# Editing a nanobody against an Asgard phosphatase-domain protein

The starting design was a nanobody modelled against a phosphotyrosine protein phosphatase I domain-containing protein from the Asgard archaea, with all three CDRs and part of its framework on the target. All structures and binding outcomes described here were computed, and none was measured. Numbering is sequential along each chain and follows no antibody scheme.

Target sequence: MRRVLFLCTGNSARSQMAEALLKHLGGTEYEVRSAGTKPQTHVNPFAIEVLKERGVPTEGLYPKLVNDFVNQEFDLVVTVCDSARQVCPHFPNAKQMEHWSLEDPAAFEGAYDEILFTFRETLEDIEGKIRNRILN

Starting design: QVKLQQSGGGLVQPGGSLRLSCAASESISGPFVMGWYRQAPGNQRELVATIYDNGLILYADSVKGRFTISRDNAKNTVYLQMNNLEPGDTAVYYCNLATRRPSGSLRDYWGQGTQVTVSS

Here is the predicted structure of the unmutated complex.
Amino acid sequence: MRRVLFLCTGNSARSQMAEALLKHLGGTEYEVRSAGTKPQTHVNPFAIEVLKERGVPTEGLYPKLVNDFVNQEFDLVVTVCDSARQVCPHFPNAKQMEHWSLEDPAAFEGAYDEILFTFRETLEDIEGKIRNRILN
Amino acid sequence: QVKLQQSGGGLVQPGGSLRLSCAASESISGPFVMGWYRQAPGNQRELVATIYDNGLILYADSVKGRFTISRDNAKNTVYLQMNNLEPGDTAVYYCNLATRRPSGSLRDYWGQGTQVTVSS
């Protein structure tokens, strides 16, 4: 079983979508978590919406504080936003670290359909990275 | 601005039941989440339960099986049915709504709080 941690600042959109999607695509061979340096109150409802559209399970997703994970062992730790890379605490027990520079769909301003489209594009970008860099 | 009006709460003996209500002042277009958080004296505010507009529900482990969250879409109201209450459930319960208007960031709205006391 391979243990993967996705990190962002808020742990509300990008890192949650990455967690949910790798759990779905990787199955029982992966234990997946996500966390944030300043976790938001909720997983972003636009993230939940686009995951559900794709049939990706969302049960159990919630924002988590990165400090709860720094002493755990991970095979891979991935920062998914530039601000998390700069402020993320050191993970001495991570076997590998990666950085994915993902656009922040939560920062996009527009009509609801345009916001949803942006979240869908981010989810597709995340899927491509998961398949190319984690699942092979 | 969306306003949240809470009702319900009170004093109940262990094993008892209460129902909390929270009405939003307007209907919400687009994706949103509503829910309940609680705060006991000296503790941080903690999740109790949430419900998303598409029906996804999340419960804290400490209340799973005892509490039920539901939503009446026509009344823009969320309910929390609390059964088999324990002294550890004593707290102020806050209704929450997170939603986004077309031009703006996701906003959290909070109700005024409702005291729930479980005491013999």

The binder's V33, Y37, N96, A98 and W110 gathered around target loop residues T41 and H42, while its Y52 and L56 lay against I48 of the adjoining target helix. Binder P31, R100 and L106 together covered P45 and F46 of that helix, and binder S29 reached target Y112. Each variant was compared with the working design, the best obtained up to that point.

## N96H

After N96H in CDR3, the predicted affinity was far lower. The asparagine had packed against target H42 and hydrogen-bonded to it, whereas the variant could not be placed reliably on the target. A bulkier ring probably could not reproduce that close polar fit.

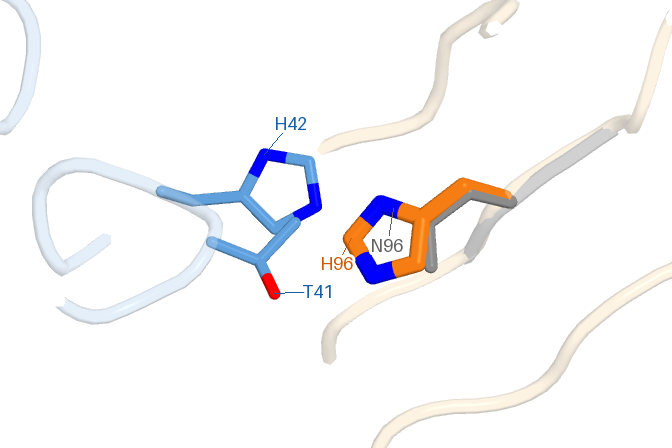
N96H laid onto the earlier pose, with the old side chain in gray, the new one in orange, and target T41 and H42 in blue. The close-ups each come from a single predicted structure, whose polar contacts are dashed; the text goes by what most predictions agree on, which may be fewer bonds.

## T99P

Modelling suggested that T99P in CDR3 greatly loosened binding. The threonine had no steady contact with the target, yet no dependable pose remained. The effect was presumably indirect, since proline restricts the backbone and removes an amide hydrogen that the loop may have needed to keep its shape.

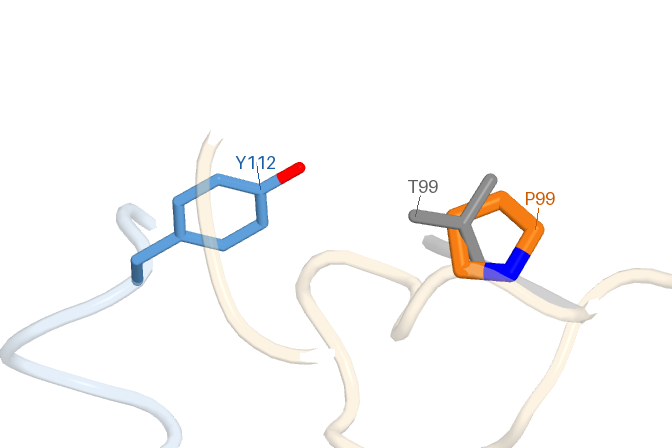
T99P laid onto the earlier pose, with target Y112.

## Y52F

Y52F in CDR2 seemed highly unfavorable to predicted binding. The tyrosine had rested against target P45 and I48 and hydrogen-bonded to the backbone of target V43. Phenylalanine lacks only the hydroxyl, but it yielded no convincing complex, which suggested that this hydrogen bond was an important anchor.

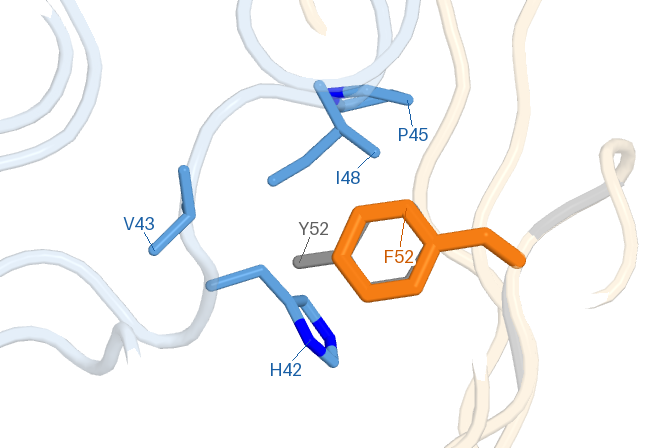
Y52F laid onto the earlier pose, with target H42, V43, P45 and I48.

## F32L and S105N

Upon F32L in CDR1 and S105N in CDR3, the binder gained predicted affinity, and both edits entered the working design. Binder L32 packed against target P45, which the phenylalanine had only grazed. Binder S105 had lacked a steady partner, whereas N105 lay against target A106 and hydrogen-bonded to its backbone through both side chain and main chain.

Elsewhere, binder P102 met target E109 and binder L106 met target H42, while binder P31 left target P45 and F46. The longer amide side chain plausibly helped CDR3 reach exposed loop backbone, although neither edit could be credited alone.

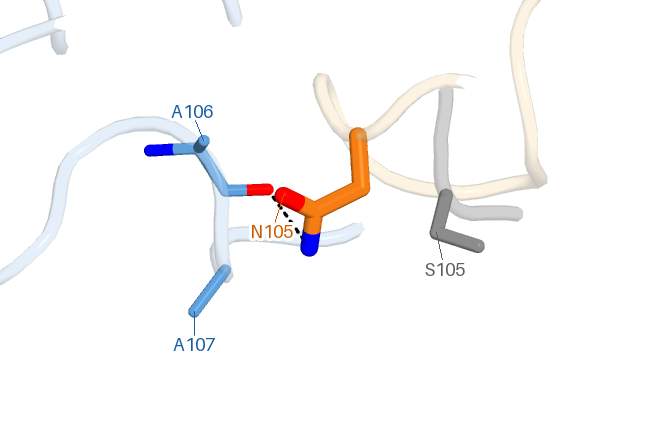
S105N beside target A106 and A107.

## S103T

With S103T in CDR3, the binder was predicted to bind about as before, and serine was kept. Both residues hydrogen-bonded to the backbone of target A106 and packed against target A107 and E109. Threonine also reached target F108 without evident benefit, so the shared hydroxyl probably mattered more than the added methyl group.

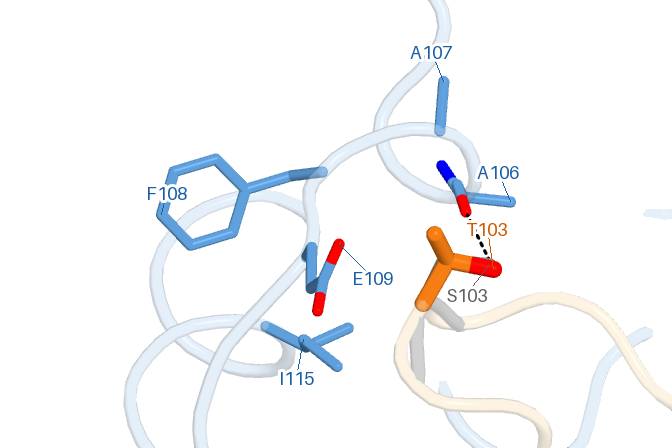
S103T with target A106, A107, F108 and E109.

## R100P and N105G

After R100P and N105G in CDR3, the computed affinity was much lower. Binder R100 had lain against target F46 and I115 and hydrogen-bonded to the backbone of target G110; proline reached only target P45 and F46. Glycine gave up the asparagine's bonds to target A106, and binder P102 lost its backbone bond to target G110. New contacts formed at target Q40 and H42 but apparently could not make up for the weaker hold on the target's A106–G110 stretch.

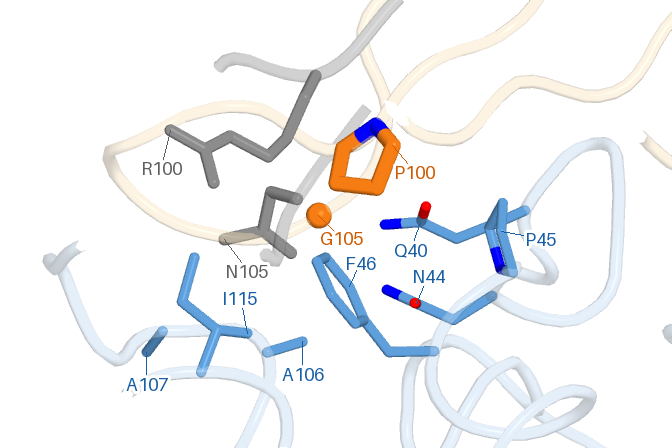
R100P and N105G with target Q40, P45, F46, A106 and I115.

## V33Y and P102Y

The modelled complex suggested that V33Y in CDR1 with P102Y in CDR3 sharply weakened binding. Binder V33 had touched target H42, whereas Y33 lay on target P45 and F46. Binder P102 had packed against target E109 and shared a backbone hydrogen bond with target G110, but Y102 merely brushed E109. The whole binder sat differently, perhaps because the earlier arrangement could not accommodate one or both rings.

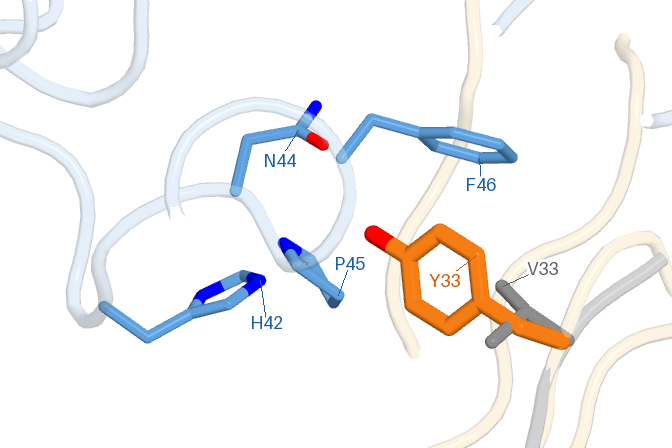
V33Y with the old binder laid onto the new pose, near target H42, N44, P45 and F46.

## P102R and L106G

Placed in the working design, the CDR3 edits P102R and L106G appeared very unfavorable to modelled binding. The proline had engaged target E109 and G110, and the leucine had covered target H42 and P45; without them, no reliable pose emerged. Losing a rigid residue and a hydrophobic one may have left the loop too flexible and poorly packed.

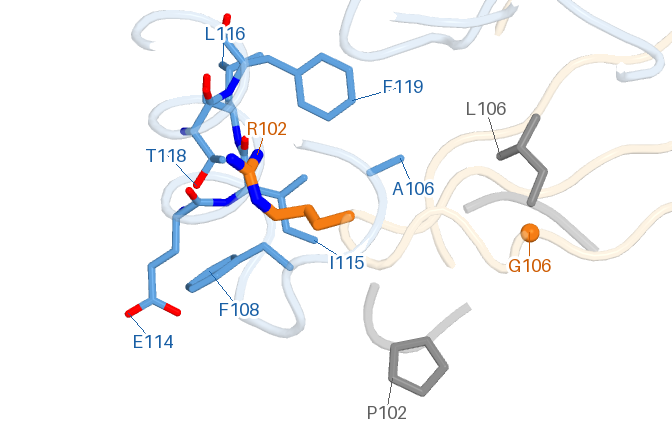
P102R and L106G laid onto the earlier pose, with target residues including A106, F108, E114 and I115.

## R100S and P102L

Modelling indicated that the binder lost affinity upon R100S and P102L in CDR3. The short serine scarcely reached target F46 and lacked the arginine's contacts with target I115 and G110. Leucine kept the backbone bond to target G110 but not the packing against E109. Binder P31 returned to the interface, while binder L32 left target P45 and binder S103 left target A107. Reduced CDR3 packing was a likely cause, though the two edits were not separated.

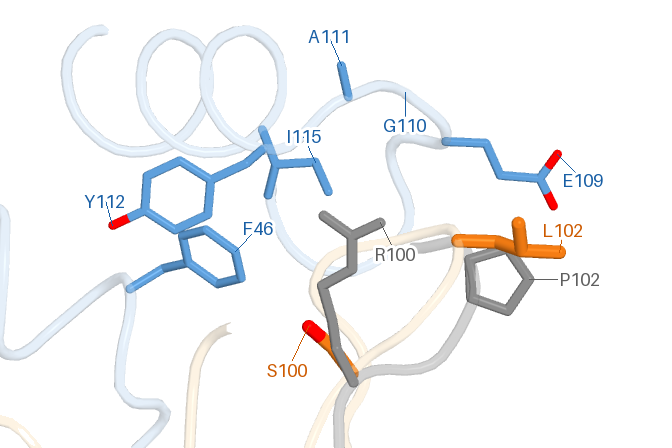
R100S and P102L with target F46, E109, G110 and I115.

## L106P

Once L106P was introduced in CDR3, the binder was expected to bind far more loosely. The leucine had packed against target H42 and P45, and the proline variant found no trustworthy placement. As with the earlier glycine-containing pair, this could reflect lost hydrophobic bulk, altered backbone geometry or both.

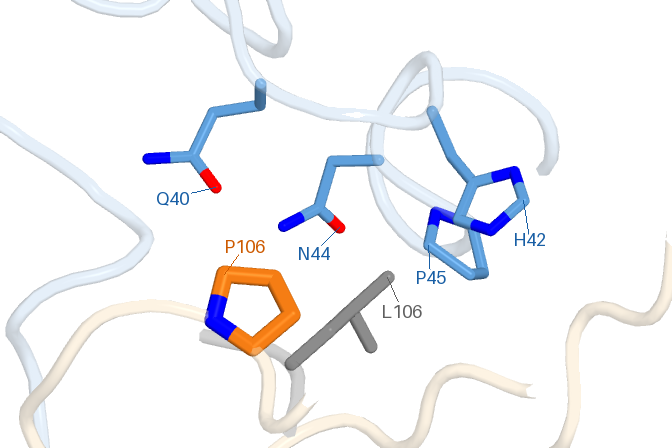
L106P laid onto the earlier pose, with target Q40, H42, N44 and P45.

## V33H and G104Y

After V33H in CDR1 and G104Y in CDR3, predicted affinity fell steeply. The valine had touched target H42, and the glycine backbone had hydrogen-bonded to target N44 and A106. The variant gave no well-defined complex. Such a close backbone approach probably left little room for tyrosine, although enlarging binder V33 may also have contributed.

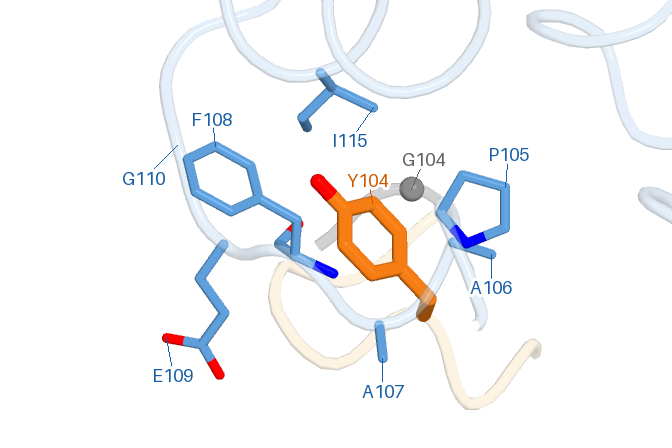
G104Y laid onto the earlier pose, with target P105 through G110 and I115.

## P102R and S103G

The model suggested that P102R and S103G in CDR3 made binding much looser. Arginine formed a salt bridge with target E109 but lacked the proline's backbone bond to target G110. Glycine lost the serine's hydrogen bond to target A106 and only skimmed the surface. The new charge pair, even with added packing of binder D108 against target T41, apparently could not replace those bonds to the target backbone.

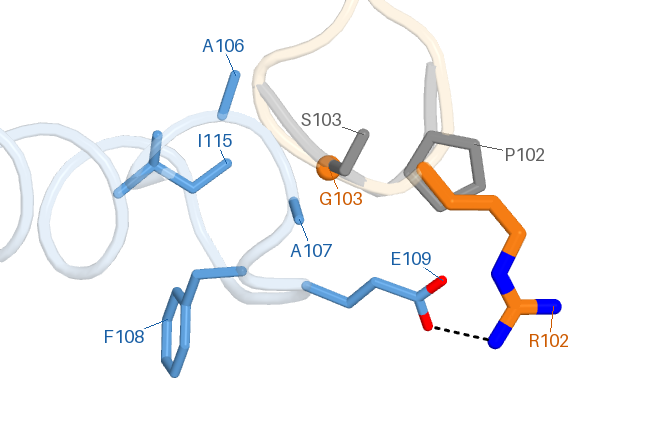
P102R and S103G with target A106, A107, F108, E109 and I115.

## L56V

L56V in CDR2 seemed favorable to predicted binding and was carried into the working design. Valine packed against target I48, as leucine had, and the gains appeared elsewhere: binder V33, N54 and L58 now lay against target P45, K52 and T58, respectively. The shorter side chain may have let CDR2 settle closer to the target helix.

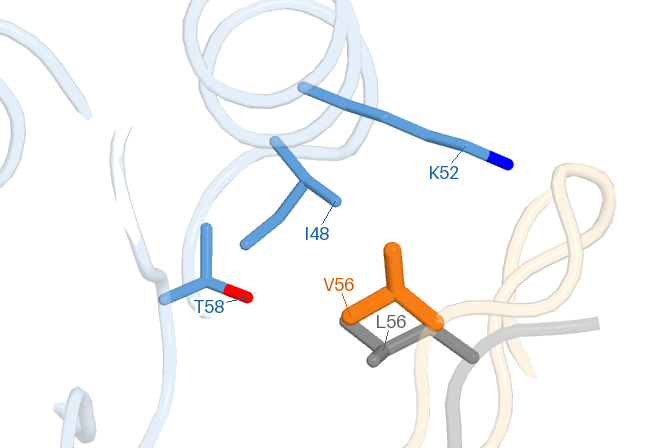
L56V with target I48, K52 and T58.

## P102Y and S103M

Upon P102Y and S103M in CDR3, the modelled binder lost affinity. The new side chains preserved packing against target E109 and A107, but the hydrogen bonds from these positions to target G110 and A106 disappeared. Binder G104 also lost its bond to target A106, and binder R100 left target F46 and I115, although binder A98 met target H42. Bulk seemed a poor substitute for a closely fitted, hydrogen-bonded loop.

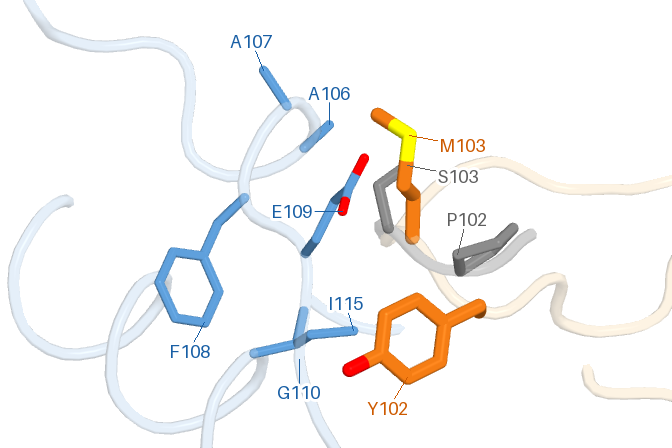
P102Y and S103M with target A106 through G110 and I115.

## L32M

With L32M in CDR1, the binder was predicted to hold the target much as before, and leucine was retained. Methionine kept the contact with target P45 and extended to target F46 and Y112. However, binder V33 and N54 no longer packed against target P45 and K52, respectively, so gains and losses may have cancelled.

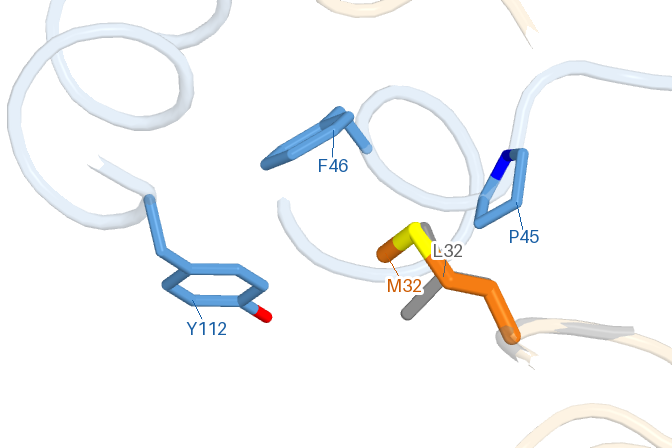
L32M with target P45, F46 and Y112.

## The resulting design and the target's preferences

The best design carried F32L, L56V and S105N and was predicted to bind far better than the starting design, with a confidently modelled interface.

Final design: QVKLQQSGGGLVQPGGSLRLSCAASESISGPLVMGWYRQAPGNQRELVATIYDNGVILYADSVKGRFTISRDNAKNTVYLQMNNLEPGDTAVYYCNLATRRPSGNLRDYWGQGTQVTVSS

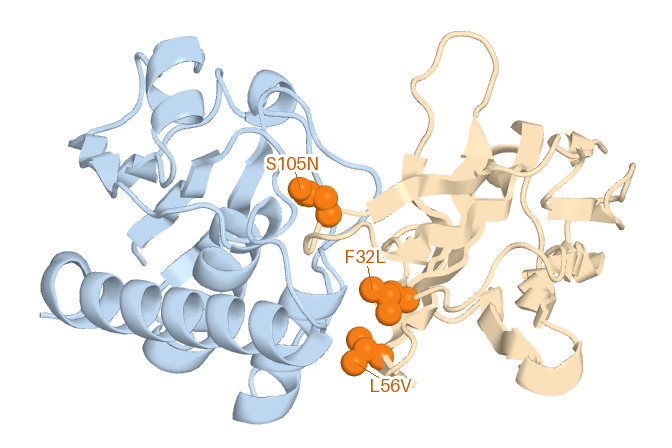
The final complex, with the target in pale blue, the binder in pale orange, and the F32L, L56V and S105N side chains as orange spheres.

The predictions favored a binder that hydrogen-bonded to exposed target backbone and packed closely around those bonds. At target T41–V43, this meant binder Y37, a compact amide at N96 and a hydroxyl-bearing ring at Y52, supported by binder D108 and W110. Along the helix bearing target P45 and I48, aliphatic side chains were favored: leucine or methionine at binder position 32, valine at 33 and 56, and leucine at 106.

Against target A106–G110, the preferred CDR3 had a long arginine at 100, proline at 102, a small hydroxyl residue at 103, glycine at 104 and asparagine at 105, although most of that evidence came from paired edits. The predictions argued against histidine at binder position 96, phenylalanine at 52 and proline at 99 or 106. They also disfavored pairs that shortened binder R100 or put bulky residues at binder positions 33 and 102–104, even where these offered new packing or a salt bridge.